# A nanobody against an Allobacillus tetratricopeptide repeat protein

The surface this nanobody covers is an aromatic-rich loop and the neighbouring helices, where hydrophobic and charged side chains mingle. It belongs to a tetratricopeptide repeat protein from Allobacillus, possibly just one domain of it.

Target sequence: MEEQLNQAMTLRENGELNKSKSLLVELAEIYPFYASINYECAQSLMLVGKESEAVPYFEQALRLGLPSEALADTYIYLSQGYQVIGDQERAIEAFQKGNQLKQEQNKLEQHQRAVDANKVTE

Starting nanobody: QVQLQESGGGTVQPGGSLKLSCSAAPELNLADLSVGWFRQAPGQEREFVAGISRIRNPTYYADSVKGRFTISRDNAMNAVYLQMNSVKAEDTAVYYCAAHEVRRRGGKLSLKIYWGQGTQVTVSS

Here is the predicted structure of the unmutated complex.
């Protein structure tokens, strides 16, 4: 599994987007319970212009649990996918959720910078 | 709602063994689905434990349980099992069965996970 995932990432990096997507779709079918594989499969579908097909995989990654740092981007990708599907209500909800999460991330970063600055003035 | 039901949880001593079962109603044929086990300890996020794929039936495991746990299926009983051997205190958790359904209707893909209610496993002396 890890070797095939690395191969898919290398294919993406080299610009072979359809080959990378095909491998990730296969990996998601074999290993459906890994949030990371569902996420990367969805990203590859976005990269080849199949945004509507990416939506179920992003939704699955969220159901399985993604790290907090990936949540904001996932909701923004979902918003794009819902727009393509024509589901404006879900697109707006996902966009608002993604922006809320980005704002929370920015507040945490500003707090950490303030903490680090206080350490220097010690 | 289609139901998954876990059983076989309980208290087991460190180094001991326990077998968990996941059964489904007949309308949900586990033989055609990828099935997995997850667990959640208090104050922790739910984590993947083991899975058996519907595609060529490979089994796969979290690193923390490799060599100790075995997932298997019994199609006649419409059931999936988790054999837990050499259990450790860190295996204490609620264990959940999950079944993954893929639907294709008119070219549209839909993915769904059915979750069980959970069964408690406690590893203690």

Numbering is sequential along each chain, with no antibody scheme. At the start, the binder's CDR2 lies along target residues Glu29 to Tyr34, while CDR3 reaches across to target Pro56, Tyr57 and Gln60. Every structure and every verdict on binding here is computed, not measured. Each variant is compared with the parent, the best design so far.

## I52L

Q: What does moving a side-chain branch in CDR2 do?

A: I52L is predicted to improve binding and becomes the parent. Neither residue makes steady contact with the target, so contacts do not explain the gain.

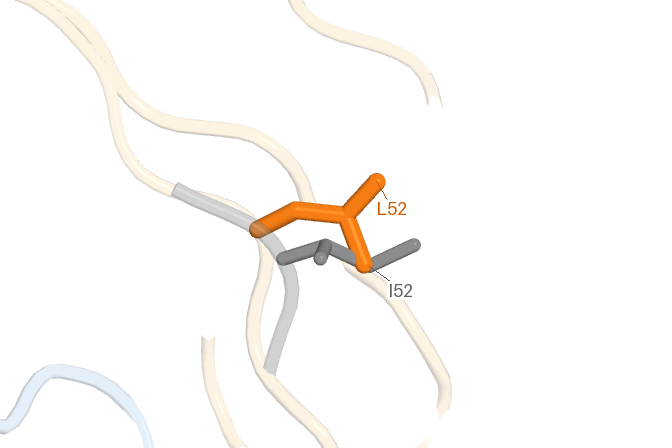
I52L has no target residue close enough to draw; close-ups show old side chains in gray, new in orange and target residues in blue. In every panel, a dashed line is a polar contact in that particular model; some don't hold up in repeat predictions, and the text doesn't count them.

## I55V/L111S/K112E

Q: How do one CDR2 edit and two CDR3 edits fare together?

A: I55V/L111S/K112E ranks far lower, with no reliable placement on the target. In the parent, binder Ile55 rests on target Glu29 and Ile30, and binder Leu111 covers target Pro56, Tyr57 and Gln60. Binder Lys112 only grazes that glutamine. Shrinking two hydrophobic side chains may be costly, but no edit is isolated.

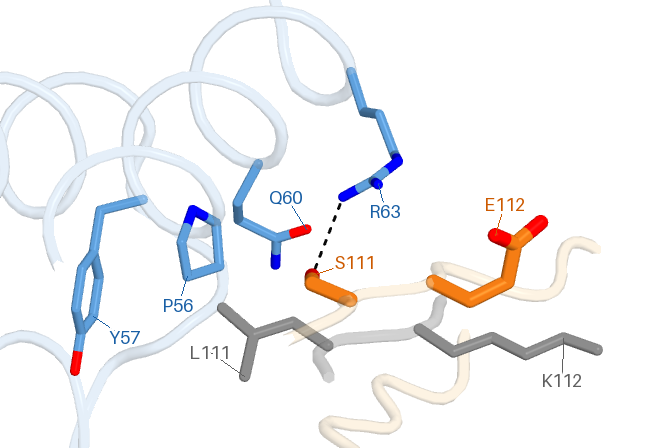
L111S/K112E with target Pro56, Tyr57, Gln60 and Arg63.

## S34P/Y60V/L111Q

Q: What follows from one edit in each CDR?

A: S34P/Y60V/L111Q is predicted to bind much more weakly. The pose shifts, and binder Pro34 adds contact with target Phe33, but binder Val60 loses target Tyr31. Polar Gln111 keeps only target Pro56 of leucine's partners, and binder Ser53 loses its hydrogen bond to the target backbone. Any of these losses could contribute.

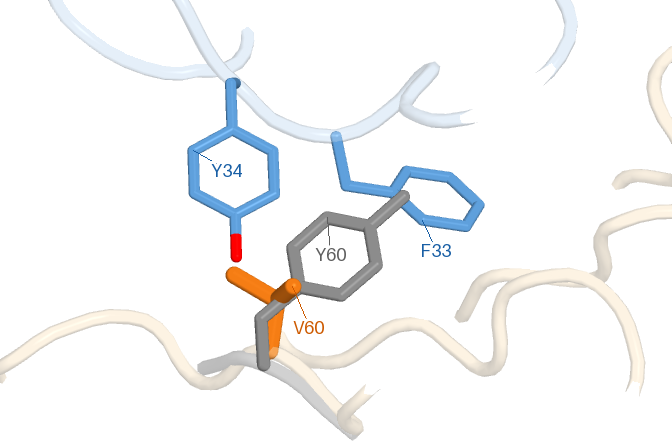
Y60V with target Phe33 and Tyr34, the old binder laid onto the new pose.

## P58V

Q: Does replacing a CDR2 proline with valine matter?

A: P58V ranks about level, so the parent stays. Proline only brushes target Ile30, whereas valine nestles against target Ile30 and Tyr31. However, binder Ser53 loses its hydrogen bond and binder Ile55 leaves target Ile30, so gains and losses may cancel.

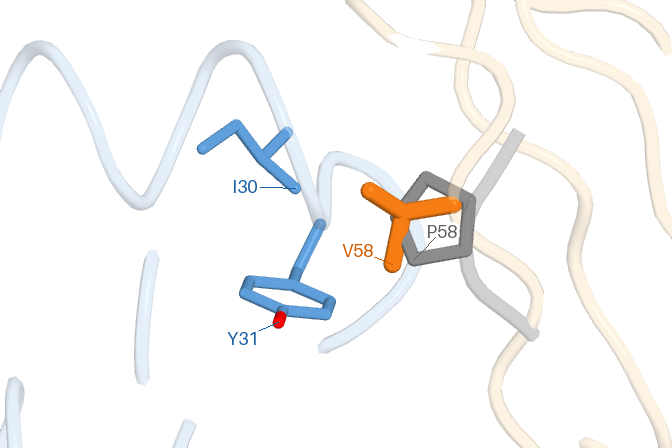
P58V with target Ile30 and Tyr31.

## S53T

Q: What does one extra methyl group in CDR2 do?

A: S53T is predicted to impair binding severely, and no dependable pose emerges. Binder Ser53 sits against target Ile30 and hydrogen-bonds to its backbone. Threonine keeps the hydroxyl, but its methyl may crowd the site or turn that hydroxyl away.

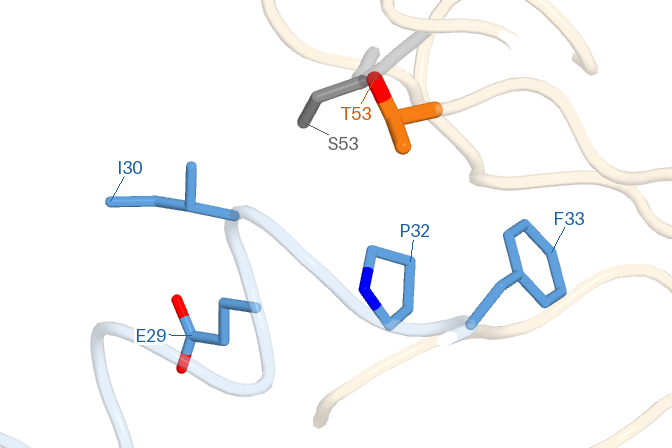
S53T with target Glu29, Ile30, Pro32 and Phe33.

## L109I

Q: Are leucine and isoleucine interchangeable at this CDR3 position?

A: L109I leaves predicted binding about the same and is not kept. Binder Leu109 leans on target Pro56 and Tyr57, which isoleucine only skims. In this pose, staying hydrophobic may matter more than an exact fit.

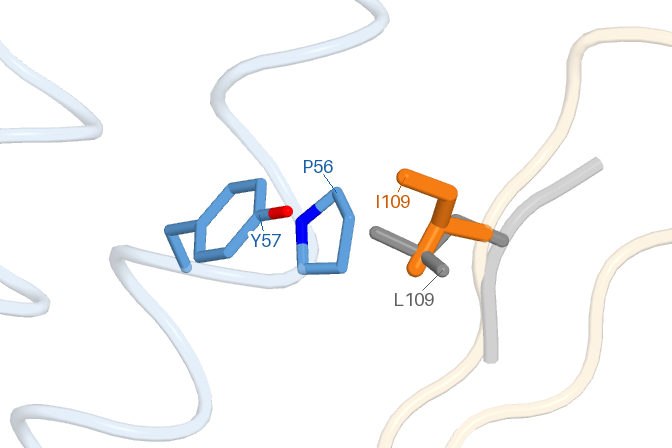
L109I with target Pro56 and Tyr57.

## R104M

Q: What if a CDR3 arginine becomes methionine?

A: R104M is predicted to bind far worse, and its position on the target becomes uncertain. Binder Arg104 forms a salt bridge with target Glu29. Methionine is long but neutral, which suggests that the charge pairing helps hold CDR3 in place.

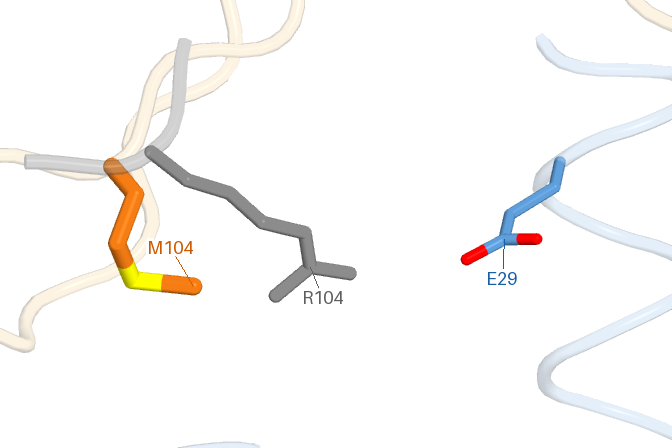
R104M with target Glu29.

## G36A/P58V/Y60R

Q: How does the valine at 58 fare alongside edits in CDR1 and CDR2?

A: G36A/P58V/Y60R is predicted to bind more tightly, and all three edits pass into the new parent. Binder Ala36 presses on target Phe33, which glycine hardly reached, and binder Val58 meets target Tyr31. Binder Arg60 gives up Tyr31 but keeps tyrosine's contacts with target Phe33 and Tyr34, adding a hydrogen bond to the Phe33 backbone.

The pose also shifts, bringing binder Phe38 to target Arg63 and binder Phe48 to target Leu64. A closer fit around target Phe33 is a plausible explanation, though no single edit can take the credit.

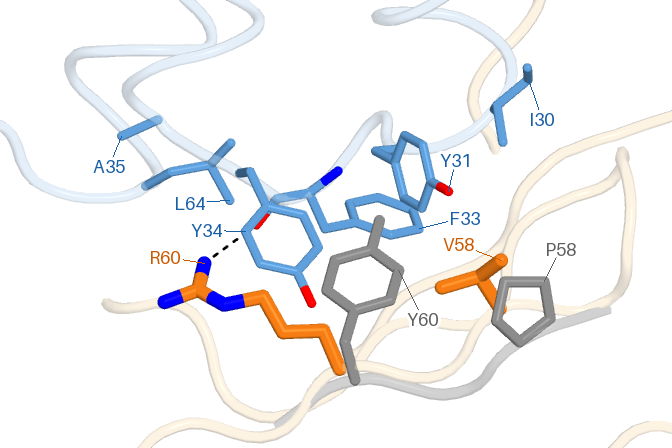
P58V/Y60R with target Ile30, Tyr31, Phe33, Tyr34, Ala35 and Leu64, the old binder laid onto the new pose.

## L109K

Q: What does a positive charge at binder position 109 do?

A: L109K ranks much lower. In the current pose, binder Leu109 sits among target Val25, Leu45, Glu53 and Tyr57, with its backbone hydrogen-bonded to Glu53. Lysine keeps only Val25 and forms a salt bridge with target Glu29. The ion pair apparently cannot repay the lost hydrophobic packing.

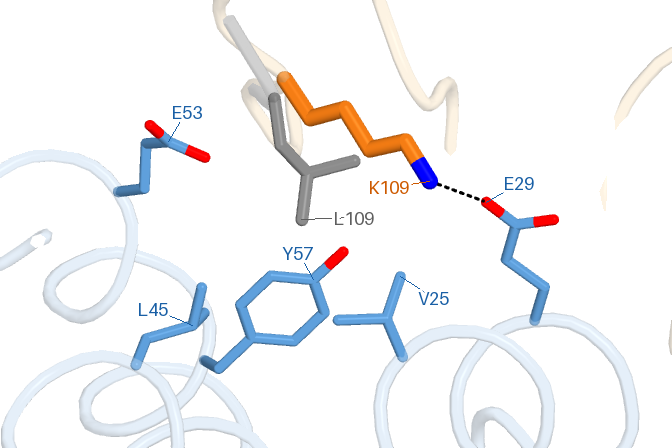
L109K with target Val25, Glu29, Leu45, Glu53 and Tyr57.

## G51F

Q: What happens when a CDR2 glycine becomes aromatic?

A: G51F is predicted to bind far more weakly, without a trustworthy pose. Binder Gly51 lies at the edge of contact with target Phe33. There may be no room for a ring, or the backbone may need glycine's flexibility.

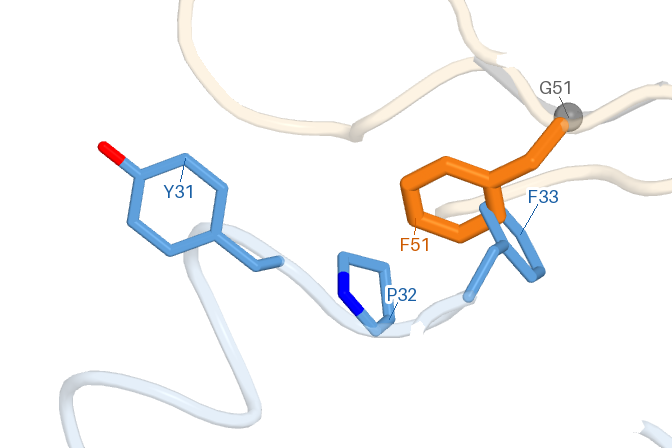
G51F with target Tyr31, Pro32 and Phe33, the variant laid onto the earlier pose.

## I55P

Q: How does proline fare at binder position 55?

A: I55P is predicted to impair binding greatly. Isoleucine lies against target Glu29 and Ile30, while proline scarcely reaches Glu29. Neighbouring binder Arg54 also loses its salt bridge to Glu29, so proline may both remove packing and reshape the loop.

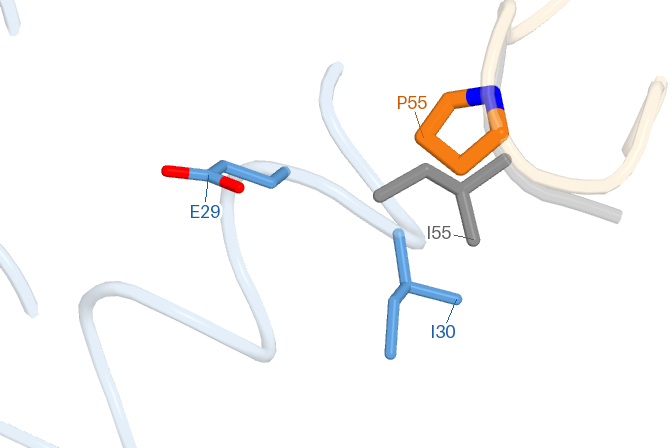
I55P with target Glu29 and Ile30.

## K108I

Q: What comes of making a CDR3 lysine hydrophobic?

A: K108I is predicted to bind much worse. Binder Lys108 lies against target Glu53, whereas isoleucine finds no lasting partner. The pose shifts, and binder Leu109 loses target Leu45. Lysine's reach and charge probably suit this acidic neighbour, although no salt bridge is modelled.

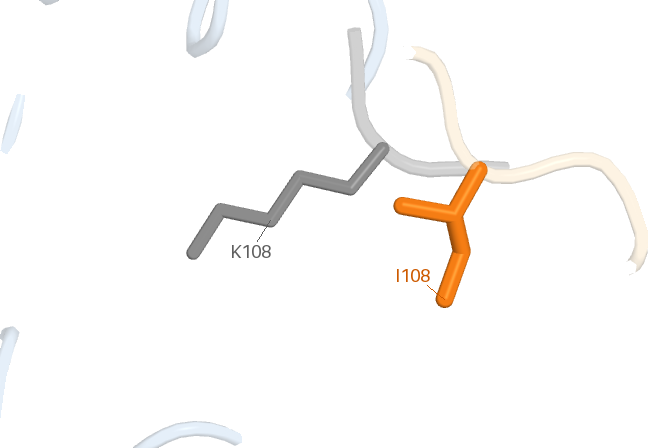
K108I, the old binder laid onto the new pose, with no target residue close enough to draw.

## R56N

Q: What if a CDR2 arginine becomes asparagine?

A: R56N ranks far below the parent and yields no convincing pose. Binder Arg56 rests against target Ile30. Arginine's long stem can cover a hydrophobic side chain, and short, polar asparagine probably cannot do the same job.

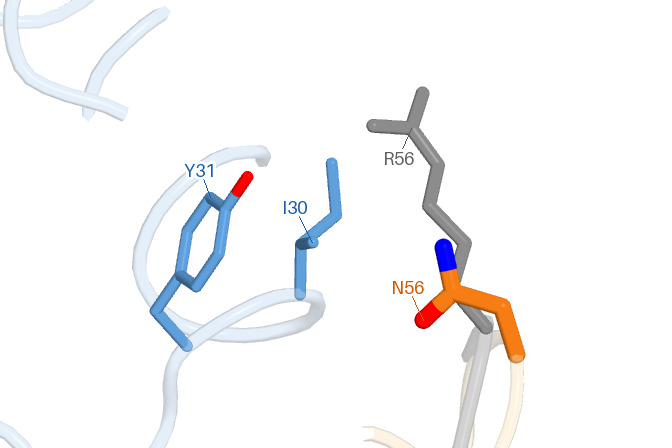
R56N with target Ile30 and Tyr31, the variant laid onto the earlier pose.

## K108H

Q: How does histidine compare with lysine at binder position 108?

A: K108H is predicted to bind much more weakly, and its placement is unresolved. Histidine is shorter and mostly neutral. Together with the isoleucine result, this suggests that a long, positive side chain belongs beside target Glu53.

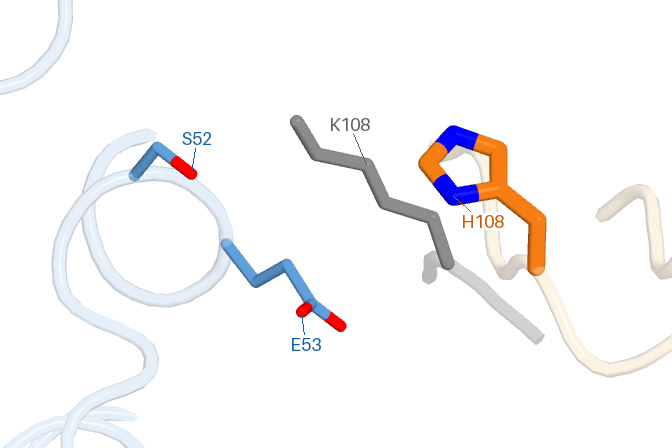
K108H with target Ser52 and Glu53, the variant laid onto the earlier pose.

## L52I/R60Q/L109S

Q: What does restoring isoleucine at 52 do alongside two polar replacements?

A: L52I/R60Q/L109S ranks far lower. Binder residue 52 only brushes target Phe33 either way, and binder Gln60 preserves arginine's contacts. Binder Ser109 keeps the backbone hydrogen bond to target Glu53 but loses all of leucine's packing, while binder Arg56 leaves target Ile30. Lost packing is a likely cause, though the edits are not separated and Leu52 was favored earlier.

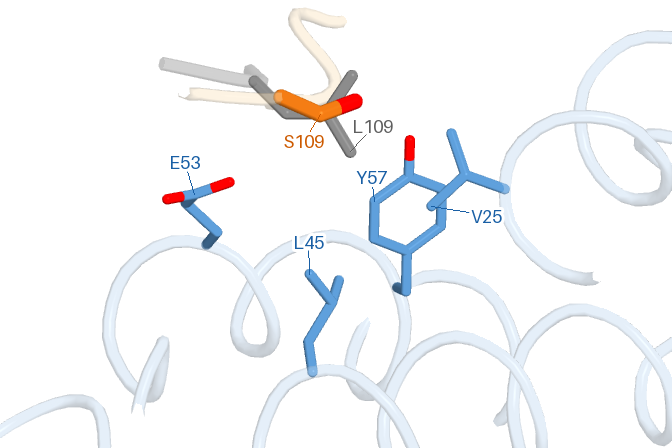
L109S with target Val25, Leu45, Glu53 and Tyr57.

## The resulting design

The best design carries G36A/I52L/P58V/Y60R. It is predicted to bind far better than the start, with moderate confidence in the modelled interface.

Final nanobody: QVQLQESGGGTVQPGGSLKLSCSAAPELNLADLSVAWFRQAPGQEREFVAGLSRIRNVTRYADSVKGRFTISRDNAMNAVYLQMNSVKAEDTAVYYCAAHEVRRRGGKLSLKIYWGQGTQVTVSS

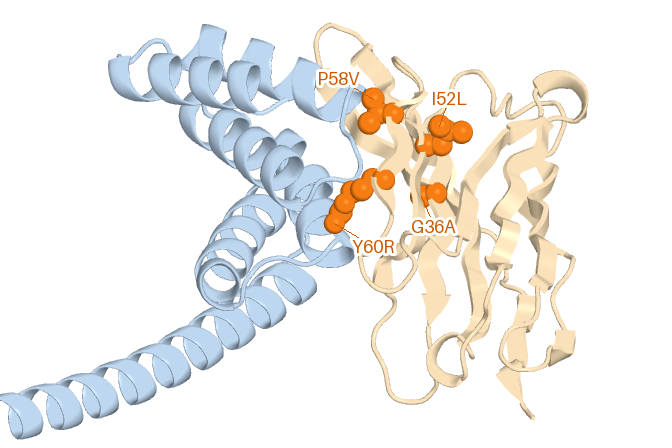
The final complex, with the target pale blue, the binder pale orange and side chains that differ from the start as orange spheres.

## What this target wants

The predictions favor a close fit along the target's Ile30 to Tyr34 stretch. Binder Ser53 offers a small hydrogen-bonding side chain, while Ile55 and Arg56 cover target Ile30. Binder Ala36, Val58 and Arg60 are favored as a set around the aromatic residues, backed by framework Phe48 on target Phe33. Leucine is preferred at binder 52, for reasons the contacts leave open.

In CDR3, the predictions favor positive side chains at 104 and 108, beside target Glu29 and Glu53. They also favor a hydrophobic residue at 109, among target Val25, Leu45 and Tyr57. Leu111 on target Pro56 and Tyr57 looks useful too, although it is only ever changed alongside other edits.

The changes to avoid, on these predictions, are added bulk at binder 51 or 53, proline at 55, a short polar residue at 56, loss of charge at 104 or 108, and a charged or polar residue at 109.